Biochemist: Which surface of the target does the binder cover?

Structural biologist: A patch made mostly of loops, with a little strand and several leucines and isoleucines, on a PEP-CTERM protein-sorting domain-containing protein from unclassified Nitrospira. The structures are computed, so every effect on binding is a prediction rather than a measurement.

Biochemist: The target sequence is: MKSGAWMGIAVAVLGMTLASTSAHALSVTPADADWTSNSLLATPGSITGIAGLTHEYTRIILLSDTGPFSSSYSTTFPANGAEFTLTYGSGPSIGCPVCVLVVRGGIVNPSQYLFDLGSWNGTETISGSGFWLPAGALNLPRVTSISIYQADPVAAPEPASLLLLGAGLAGLGILKRKANKV

The starting minibinder, 91 residues long, is: SNEELEKKAIDLFERMVNARKGQDEEAMLAVIDESQRVFPEPVDPDIVRAVIKEYKEKFKDLSKETWAEVLKVLFPANDPKEIEKIVDEEL

This is the structural model for those sequences.
């Protein structure tokens, strides 16, 4: 029977596909958002509740890239208004145990879609689609900017976190010999 | 109203180009937000042509690509292919 030969080919193709790209090609749609806001002015920290988020990269349509990582990334906004593509070029990349992608439109609800980028390695291309423009609708509103925010790798601990850290250090005896320098 | 829309389009276009030249994020976001509010529906193509006619000489240093990109952002409800066609015809 000929089915055994073409089954082997199908398995090899699937294996290569699974191993090569799909796990790290980031695609986001409005349905994937972890947070939203109906206010264009609301900050990522206030929307997400994540302390210590700092601006790392912004692209606003028609303007240049800004932020400490502006030389490392570029963003395109296709004419349909519902899409963007963020591409890493070269240089320093954003380190993301805690990163947030912000997609802004205009005076609509929601005005902002926010995405947890905790699994983003900082060099994977991020593609967005389906924002504010259902099939057949003209581009109102449109993606007008994207930004990336990162919590400081040494994010300032919350008061409760400081207490937990203090208790943990006491319990673990970190630098046991040096603890006698009190 | 049509004359009012044309006047607003002319004003907003210049503000958008100037915000781009100055890399003024606050001004750009404000003018984009206003354009979405002022032009929630497709405008008559003659309004798009009027903006080009008004500023063709003043902003002759802009590429056709930049002209088309600014006009697509200014008129968010208009078909972007129609805007590209108008830009090709007028510039």
């Amino acid at each position: 029977m000929k089915s055994g030969a073409w089954m082997g080919i199908a398995v090899a193709v699937l294996g290569m596909t699974l191993a090569s790209t799909s796990a790290h090609a980031l695609s986001v749609t409005p349905a994937d958002a972890d947070w939203t806001s109906n206010s264009l002015l609301a900050t990522p920290g206030s929307i997400t509740g994540i302390a210590g988020l700092t601006h790392e990269y912004t692209r606003i349509i028609l303007l240049s890239d800004t932020g400490p990582f502006s030389s490392s990334y570029s963003t395109t906004f296709p004419a349909n208004g519902a899409e963007f593509t963020l591409t890493y070029g070269s240089g320093p990349s954003i380190g993301c145990p805690v990163c947030v992608l912000v997609v802004r439109g205009g005076i609509v609800n929601p005005s902002q879609y926010l995405f947890d980028l905790g699994s983003w390695n900082g060099t994977e291309t991020i593609s967005g689609s389906g924002f504010w423009l259902p099939a057949g609708a003209l581009n109102l509103p449109r993606v007008t900017s994207i930004s990336i925010y990162q919590a400081d790798p040494v994010a300032a601990p919350e008061p409760a976190s400081l207490l937990l850290l203090g208790a943990g250090l006491a319990g673990l005896g970190i630098l046991k010999r040096k603890a006698n320098k009190v | 109203s049509n004359e009012e829309l044309e006047k607003k389009a002319i004003d907003l276009f210049e503000r958008m180009v100037n915000a781009r030249k100055g890399q003024d994020e606050e001004a750009m976001l404000a003018v984009i937000d206003e354009s979405q509010r002022v032009f929630p529906e497709p405008v008559d193509p003659d309004i798009v042509r009027a903006v080009i006619k008004e500023y063709k000489e003043k902003f002759k240093d802009l590429s056709k690509e930049t002209w088309a990109e600014v006009l697509k952002v200014l008129f968010p409800a208009n078909d972007p292919k129609e805007i590209e066609k108008i830009v090709d015809e007028e510039l």

How do they meet?

Structural biologist: Binder helices 1, 2 and 4 and the loop residue Gln23 gather around the target stretch from Ile60 to Thr66. Further contacts reach target Ile107, Leu140 and Thr144. Each mutant is compared with the template, the best design so far.

Biochemist: What does p.Leu29Ile/p.Glu41Asp do?

Structural biologist: It is predicted to leave binding about the same, so the template stays. In binder helix 2, Ile29 loses leucine's packing against target Ile60, while loop residue Asp41 only grazes target Leu138.

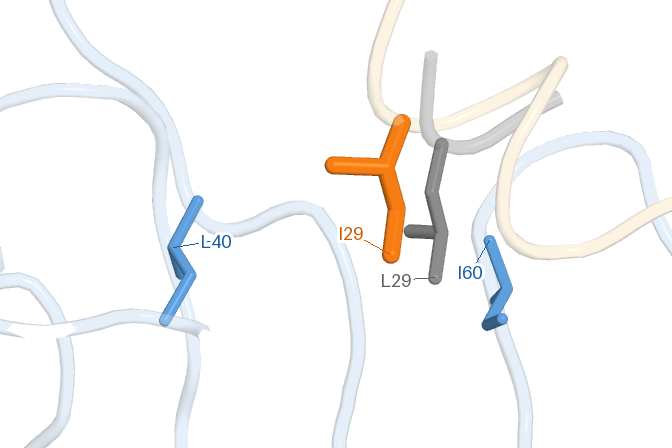
Binder edit p.Leu29Ile with target Leu40 and Ile60, showing the old side chain in gray, the new in orange and target residues in blue. Throughout, dashed lines are the polar contacts of just the one model drawn; the text goes by what most predictions agree on, which may be fewer bonds.

Biochemist: And p.Ala19Tyr/p.Glu41Gln/p.Ala77Gly?

Structural biologist: This is expected to help, and becomes the template. Binder position 19 still skims target Leu63, position 41 makes no lasting contact, and loop residue Gly77 trades packing on target Leu140 for a light touch on Leu138. These contacts don't explain the gain.

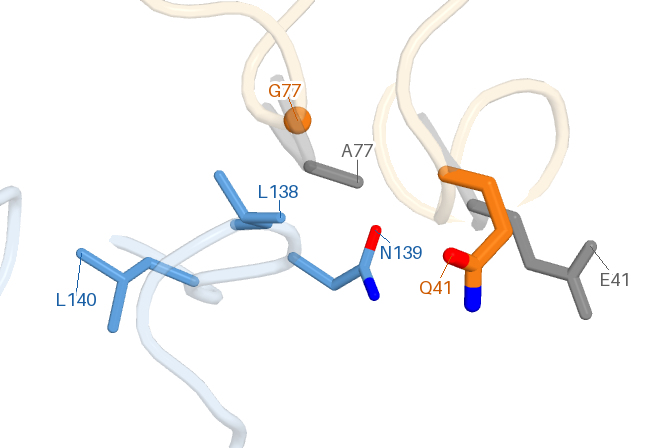
Edits p.Ala77Gly/p.Glu41Gln with target Leu138, Asn139 and Leu140.

Biochemist: What about p.Met28Leu/p.Leu29Ile/p.Pro40Asp?

Structural biologist: It is predicted to weaken binding greatly. Binder Leu28 still meets target Leu62 and Leu63, and Asp40 settles against target Leu138, but Ile29 hardly reaches target Ile60. Binder Gln23 also loses its packing and its hydrogen bond to target Ser64, suggesting a disturbance beyond the edited sites.

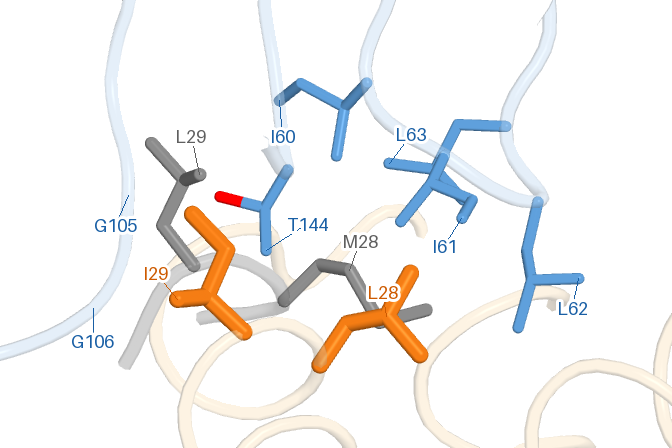
Edits p.Met28Leu/p.Leu29Ile with target Ile60, Leu62, Leu63 and Thr144.

Biochemist: How does p.Tyr19Ala/p.Gln41Glu/p.Glu65Lys fare?

Structural biologist: It is expected to hurt. None of these positions does more than brush the target, before or after. Binder Arg37 stops packing against target Ile107, so the effect may be indirect.

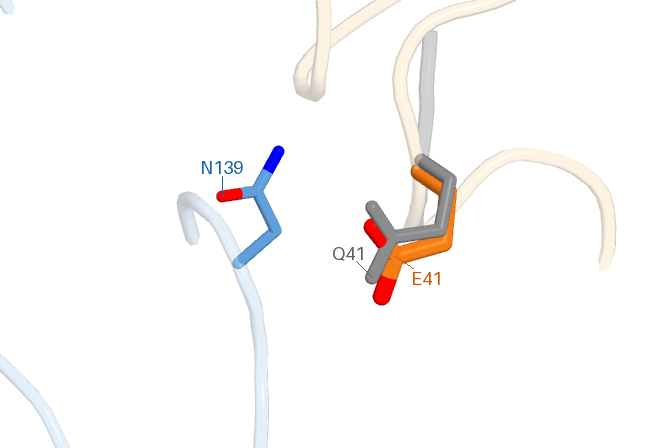
Edit p.Gln41Glu with target Asn139.

Biochemist: And p.Leu29Gln/p.Ile32Ser?

Structural biologist: Binding is predicted to weaken sharply, and the binder cannot be placed reliably. Its Leu29 and Ile32 rest against target Ile60 and Thr144 in the template, so two polar replacements plausibly strip helix 2 of useful hydrophobic surface.

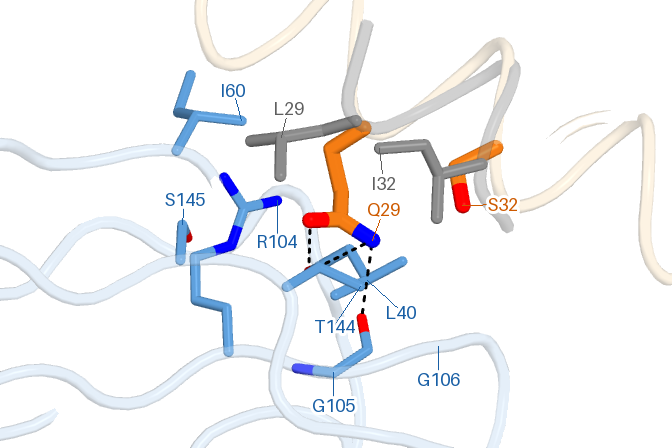
Edits p.Leu29Gln/p.Ile32Ser with target Leu40, Ile60 and Thr144.

Biochemist: What happens with p.Gln23Lys/p.Asp24Ser?

Structural biologist: These loop edits are expected to hurt. Binder Gln23 lies against target Leu63 and Ser64 and hydrogen-bonds to the latter's backbone. Lysine loses that bond and most of the packing, the likelier cause, since position 24 stays peripheral.

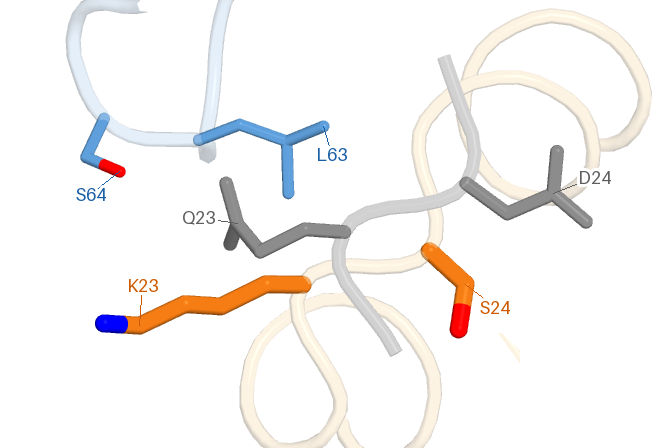
Edits p.Gln23Lys/p.Asp24Ser with target Leu63 and Ser64.

Biochemist: And with p.Glu25Leu/p.Pro42Ala/p.Glu69Phe?

Structural biologist: That is expected to hurt badly, with no dependable arrangement of the complex. Leucine cannot reproduce binder Glu25's hydrogen bond to target Thr66. However, binder Pro42 also packs against target Leu138 in the template, and Glu69 grazes target Leu62, so no single edit can be blamed.

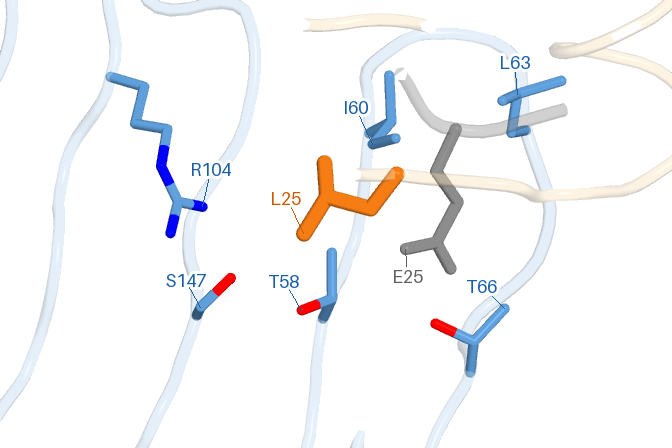
Edit p.Glu25Leu with target Ile60, Leu63 and Thr66.

Biochemist: What of p.Glu25Val/p.Leu29Trp?

Structural biologist: It is predicted to weaken binding severely, again leaving the binder's placement uncertain. Both original side chains lie against target Ile60. Valine cannot hydrogen-bond to target Thr66 through its side chain, and tryptophan may be too bulky here.

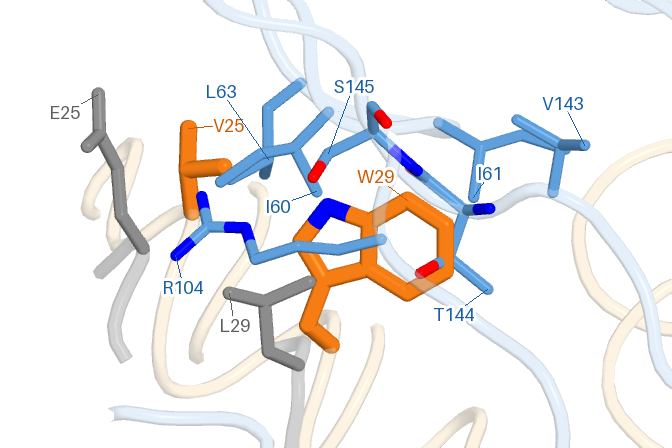
Edits p.Leu29Trp/p.Glu25Val, laid onto the template's pose, with target Ile60, Leu63 and Thr144.

Biochemist: How about p.Leu29Gln/p.Arg37His?

Structural biologist: The pair is expected to hurt. Binder Gln29 only skims target Ile60, Thr144 and Ser145, while His37 keeps arginine's packing on target Ile107 but loses the hydrogen bond to its backbone. The larger loss when Gln29 accompanies Ser32 hints that binder Ile32 matters.

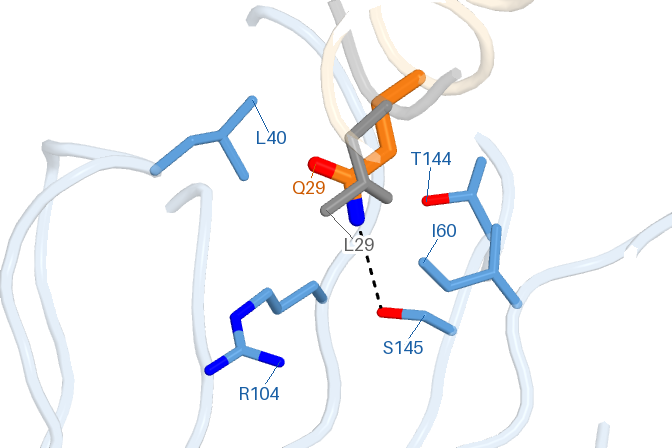
Edit p.Leu29Gln with target Ile60, Thr144 and Ser145.

Biochemist: And p.Asn18Asp/p.Gln23Asn?

Structural biologist: Binding is predicted to weaken. Binder position 18 stays off the interface. Asn23 keeps the hydrogen bond to target Ser64's backbone but loses the packing, which suggests that glutamine's extra methylene is useful.

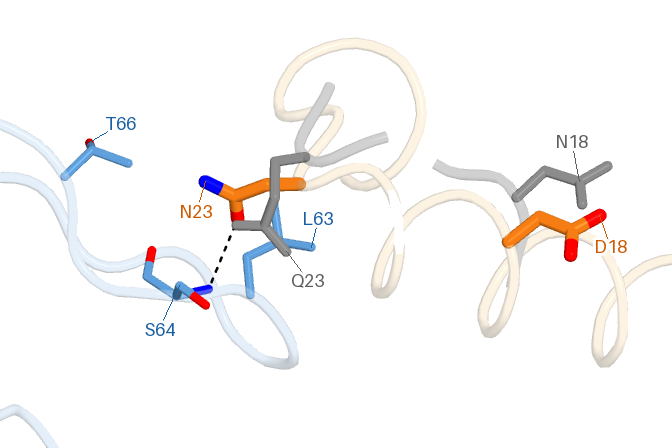
Edits p.Gln23Asn/p.Asn18Asp with target Leu63, Ser64 and Thr66.

Biochemist: What does p.Gln23Leu/p.Gln36Asn/p.Gln41Leu do?

Structural biologist: It is expected to hurt a great deal. Binder Leu23 scarcely reaches target Ser64 and forfeits that hydrogen bond. In helix 2, the shorter Asn36 packs against target Ile107 and Leu140 but loses glutamine's bond to target Arg142's backbone. Position 41 remains unengaged, so the two missing bonds may account for much of the loss.

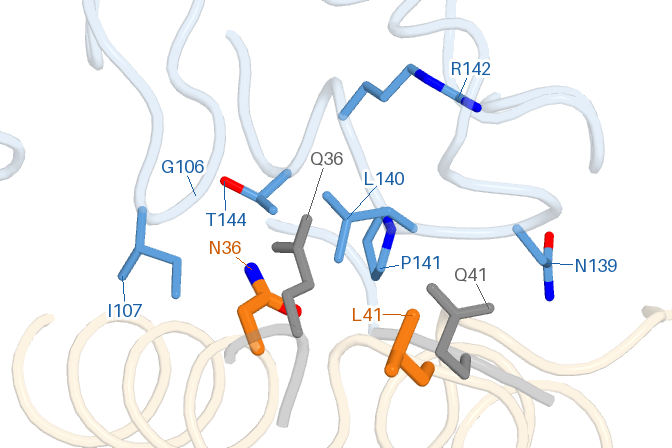
Edits p.Gln36Asn/p.Gln41Leu with target Ile107, Leu140 and Arg142.

Biochemist: And p.Arg20Lys/p.Met28Ile?

Structural biologist: This mutant is predicted to weaken binding. Binder Lys20, in helix 1, preserves the hydrogen bond to target Leu62's backbone, and Ile28 still meets target Leu62 and Leu63. Binder Gln36 loses its packing on target Ile107, but the local contacts explain little.

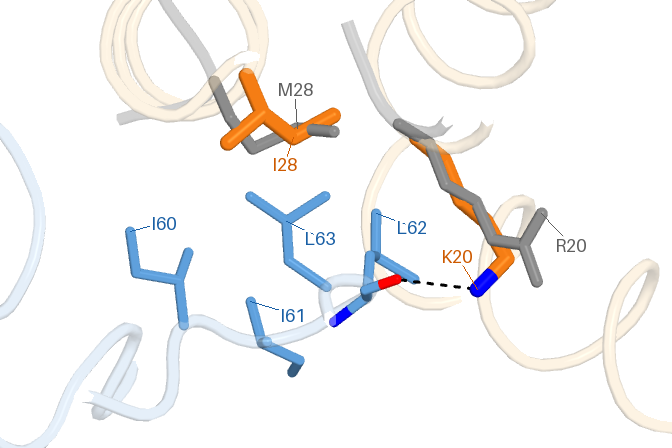
Edits p.Met28Ile/p.Arg20Lys with target Leu62 and Leu63.

Biochemist: How does p.Gln36Ile/p.Val70Ile/p.Pro80Ile compare?

Structural biologist: It is expected to hurt. Binder positions 70 and 80 keep their respective contacts with target Leu62 and Ala79. Ile36 gives up both the packing on target Ile107 and the bond to target Arg142, making it the likeliest cause.

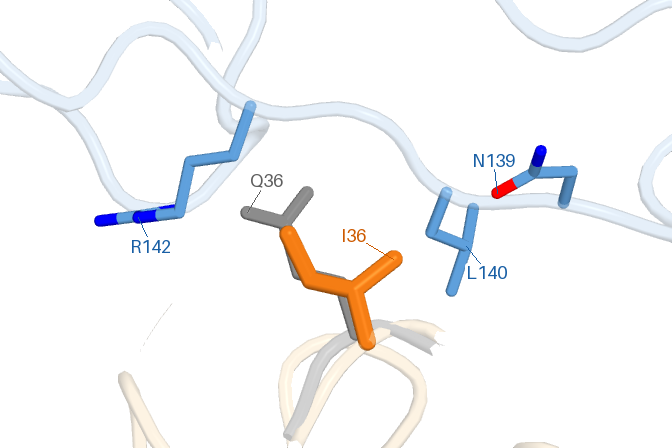
Edit p.Gln36Ile, with the old binder laid onto the new pose, beside target Asn139, Leu140 and Arg142.

Biochemist: What about p.Val31Ala/p.Asp33Tyr/p.Val38Thr?

Structural biologist: It is predicted to strengthen binding, and all three edits enter the template. Where binder Asp33 meets only target Leu40, the larger tyrosine also covers target Gly106 and Ile107. Binder Gln36 gains hydrogen bonds to the backbone of target Gly105 and Ile107. Positions 31 and 38 make no stable contact, so Tyr33 is a plausible contributor, though no mutant isolates it.

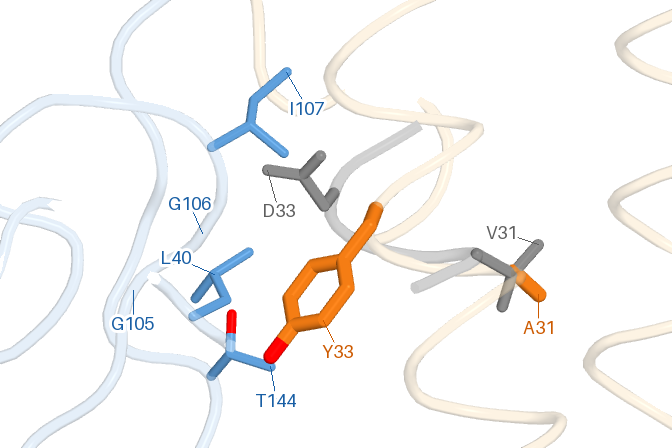
Edits p.Asp33Tyr/p.Val31Ala with target Leu40, Gly105, Gly106 and Ile107.

Biochemist: And p.Arg20Lys/p.Gly77Ala?

Structural biologist: Predicted binding is essentially unchanged, and the template stands. Binder Lys20 keeps the backbone bond to target Leu62 without the packing, and Ala77 remains marginal. Binder Tyr33 loses contact with target Ile107, at no evident net cost.

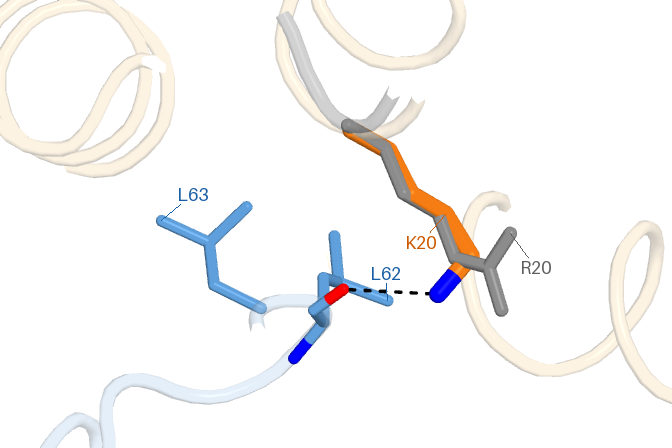
Edit p.Arg20Lys, with the old binder laid onto the new pose, beside target Leu62 and Leu63.

Biochemist: What happens with p.Tyr19Ala/p.Glu25Gln?

Structural biologist: This is expected to help, and is carried forward. Binder Ala19 brushes target Leu63 as tyrosine does. Gln25 keeps the packing on target Ile60 and Leu63 and the hydrogen bond to Thr66. A neutral amide may suit those hydrophobic neighbors better than a charge, but the contacts don't show why: binder Arg20 and Gln36 even lose some packing.

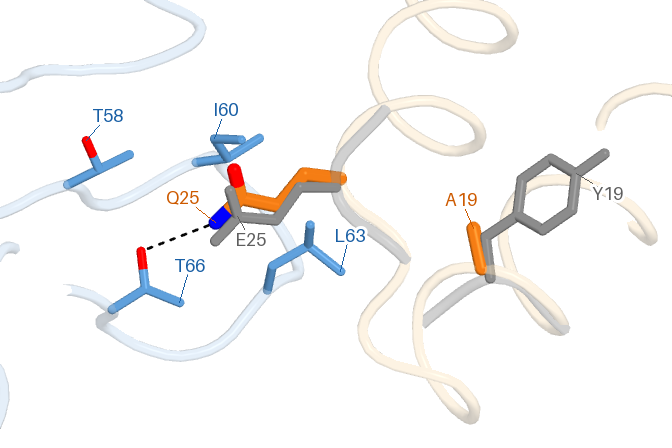
Edits p.Glu25Gln/p.Tyr19Ala with target Ile60, Leu63 and Thr66.

Biochemist: Which design is best overall?

Structural biologist: That one, which is predicted to bind far better than the start. It carries p.Glu25Gln/p.Val31Ala/p.Asp33Tyr/p.Val38Thr/p.Glu41Gln/p.Ala77Gly, and its interface is modeled with confidence.

Its sequence is: SNEELEKKAIDLFERMVNARKGQDQEAMLAAIYESQRTFPQPVDPDIVRAVIKEYKEKFKDLSKETWAEVLKVLFPGNDPKEIEKIVDEEL

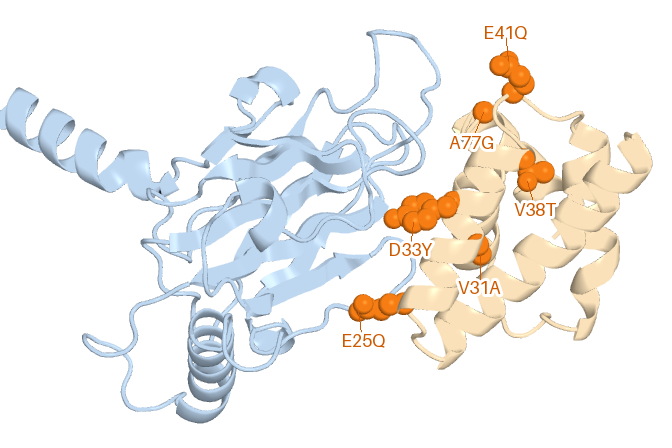
The final complex, with the target pale blue, the binder pale orange and side chains that differ from the start as orange spheres.

Biochemist: So what does this target want from a binder?

Structural biologist: The predictions favor hydrophobic packing bordered by hydrogen bonds, mostly to the target's backbone. Binder Met28, Leu29, Val70 and Val73 cover target Ile60 through Leu63, and binder Ile32 meets target Thr144. An aromatic ring at binder position 33 spans target Leu40, Gly106 and Ile107.

Around these, they favor glutamine at binder positions 23, 25 and 36, where it can both pack and hydrogen-bond, reaching target Ser64, Thr66 and the Gly105 to Ile107 loop respectively. Arginine or lysine at binder position 20 supplies the bond to target Leu62.

They argue against shortening Gln23 or Gln36, putting purely hydrophobic side chains at any of those three glutamine sites, or making Leu29 and Ile32 polar. Because every mutant combines edits, each of these preferences remains an inference.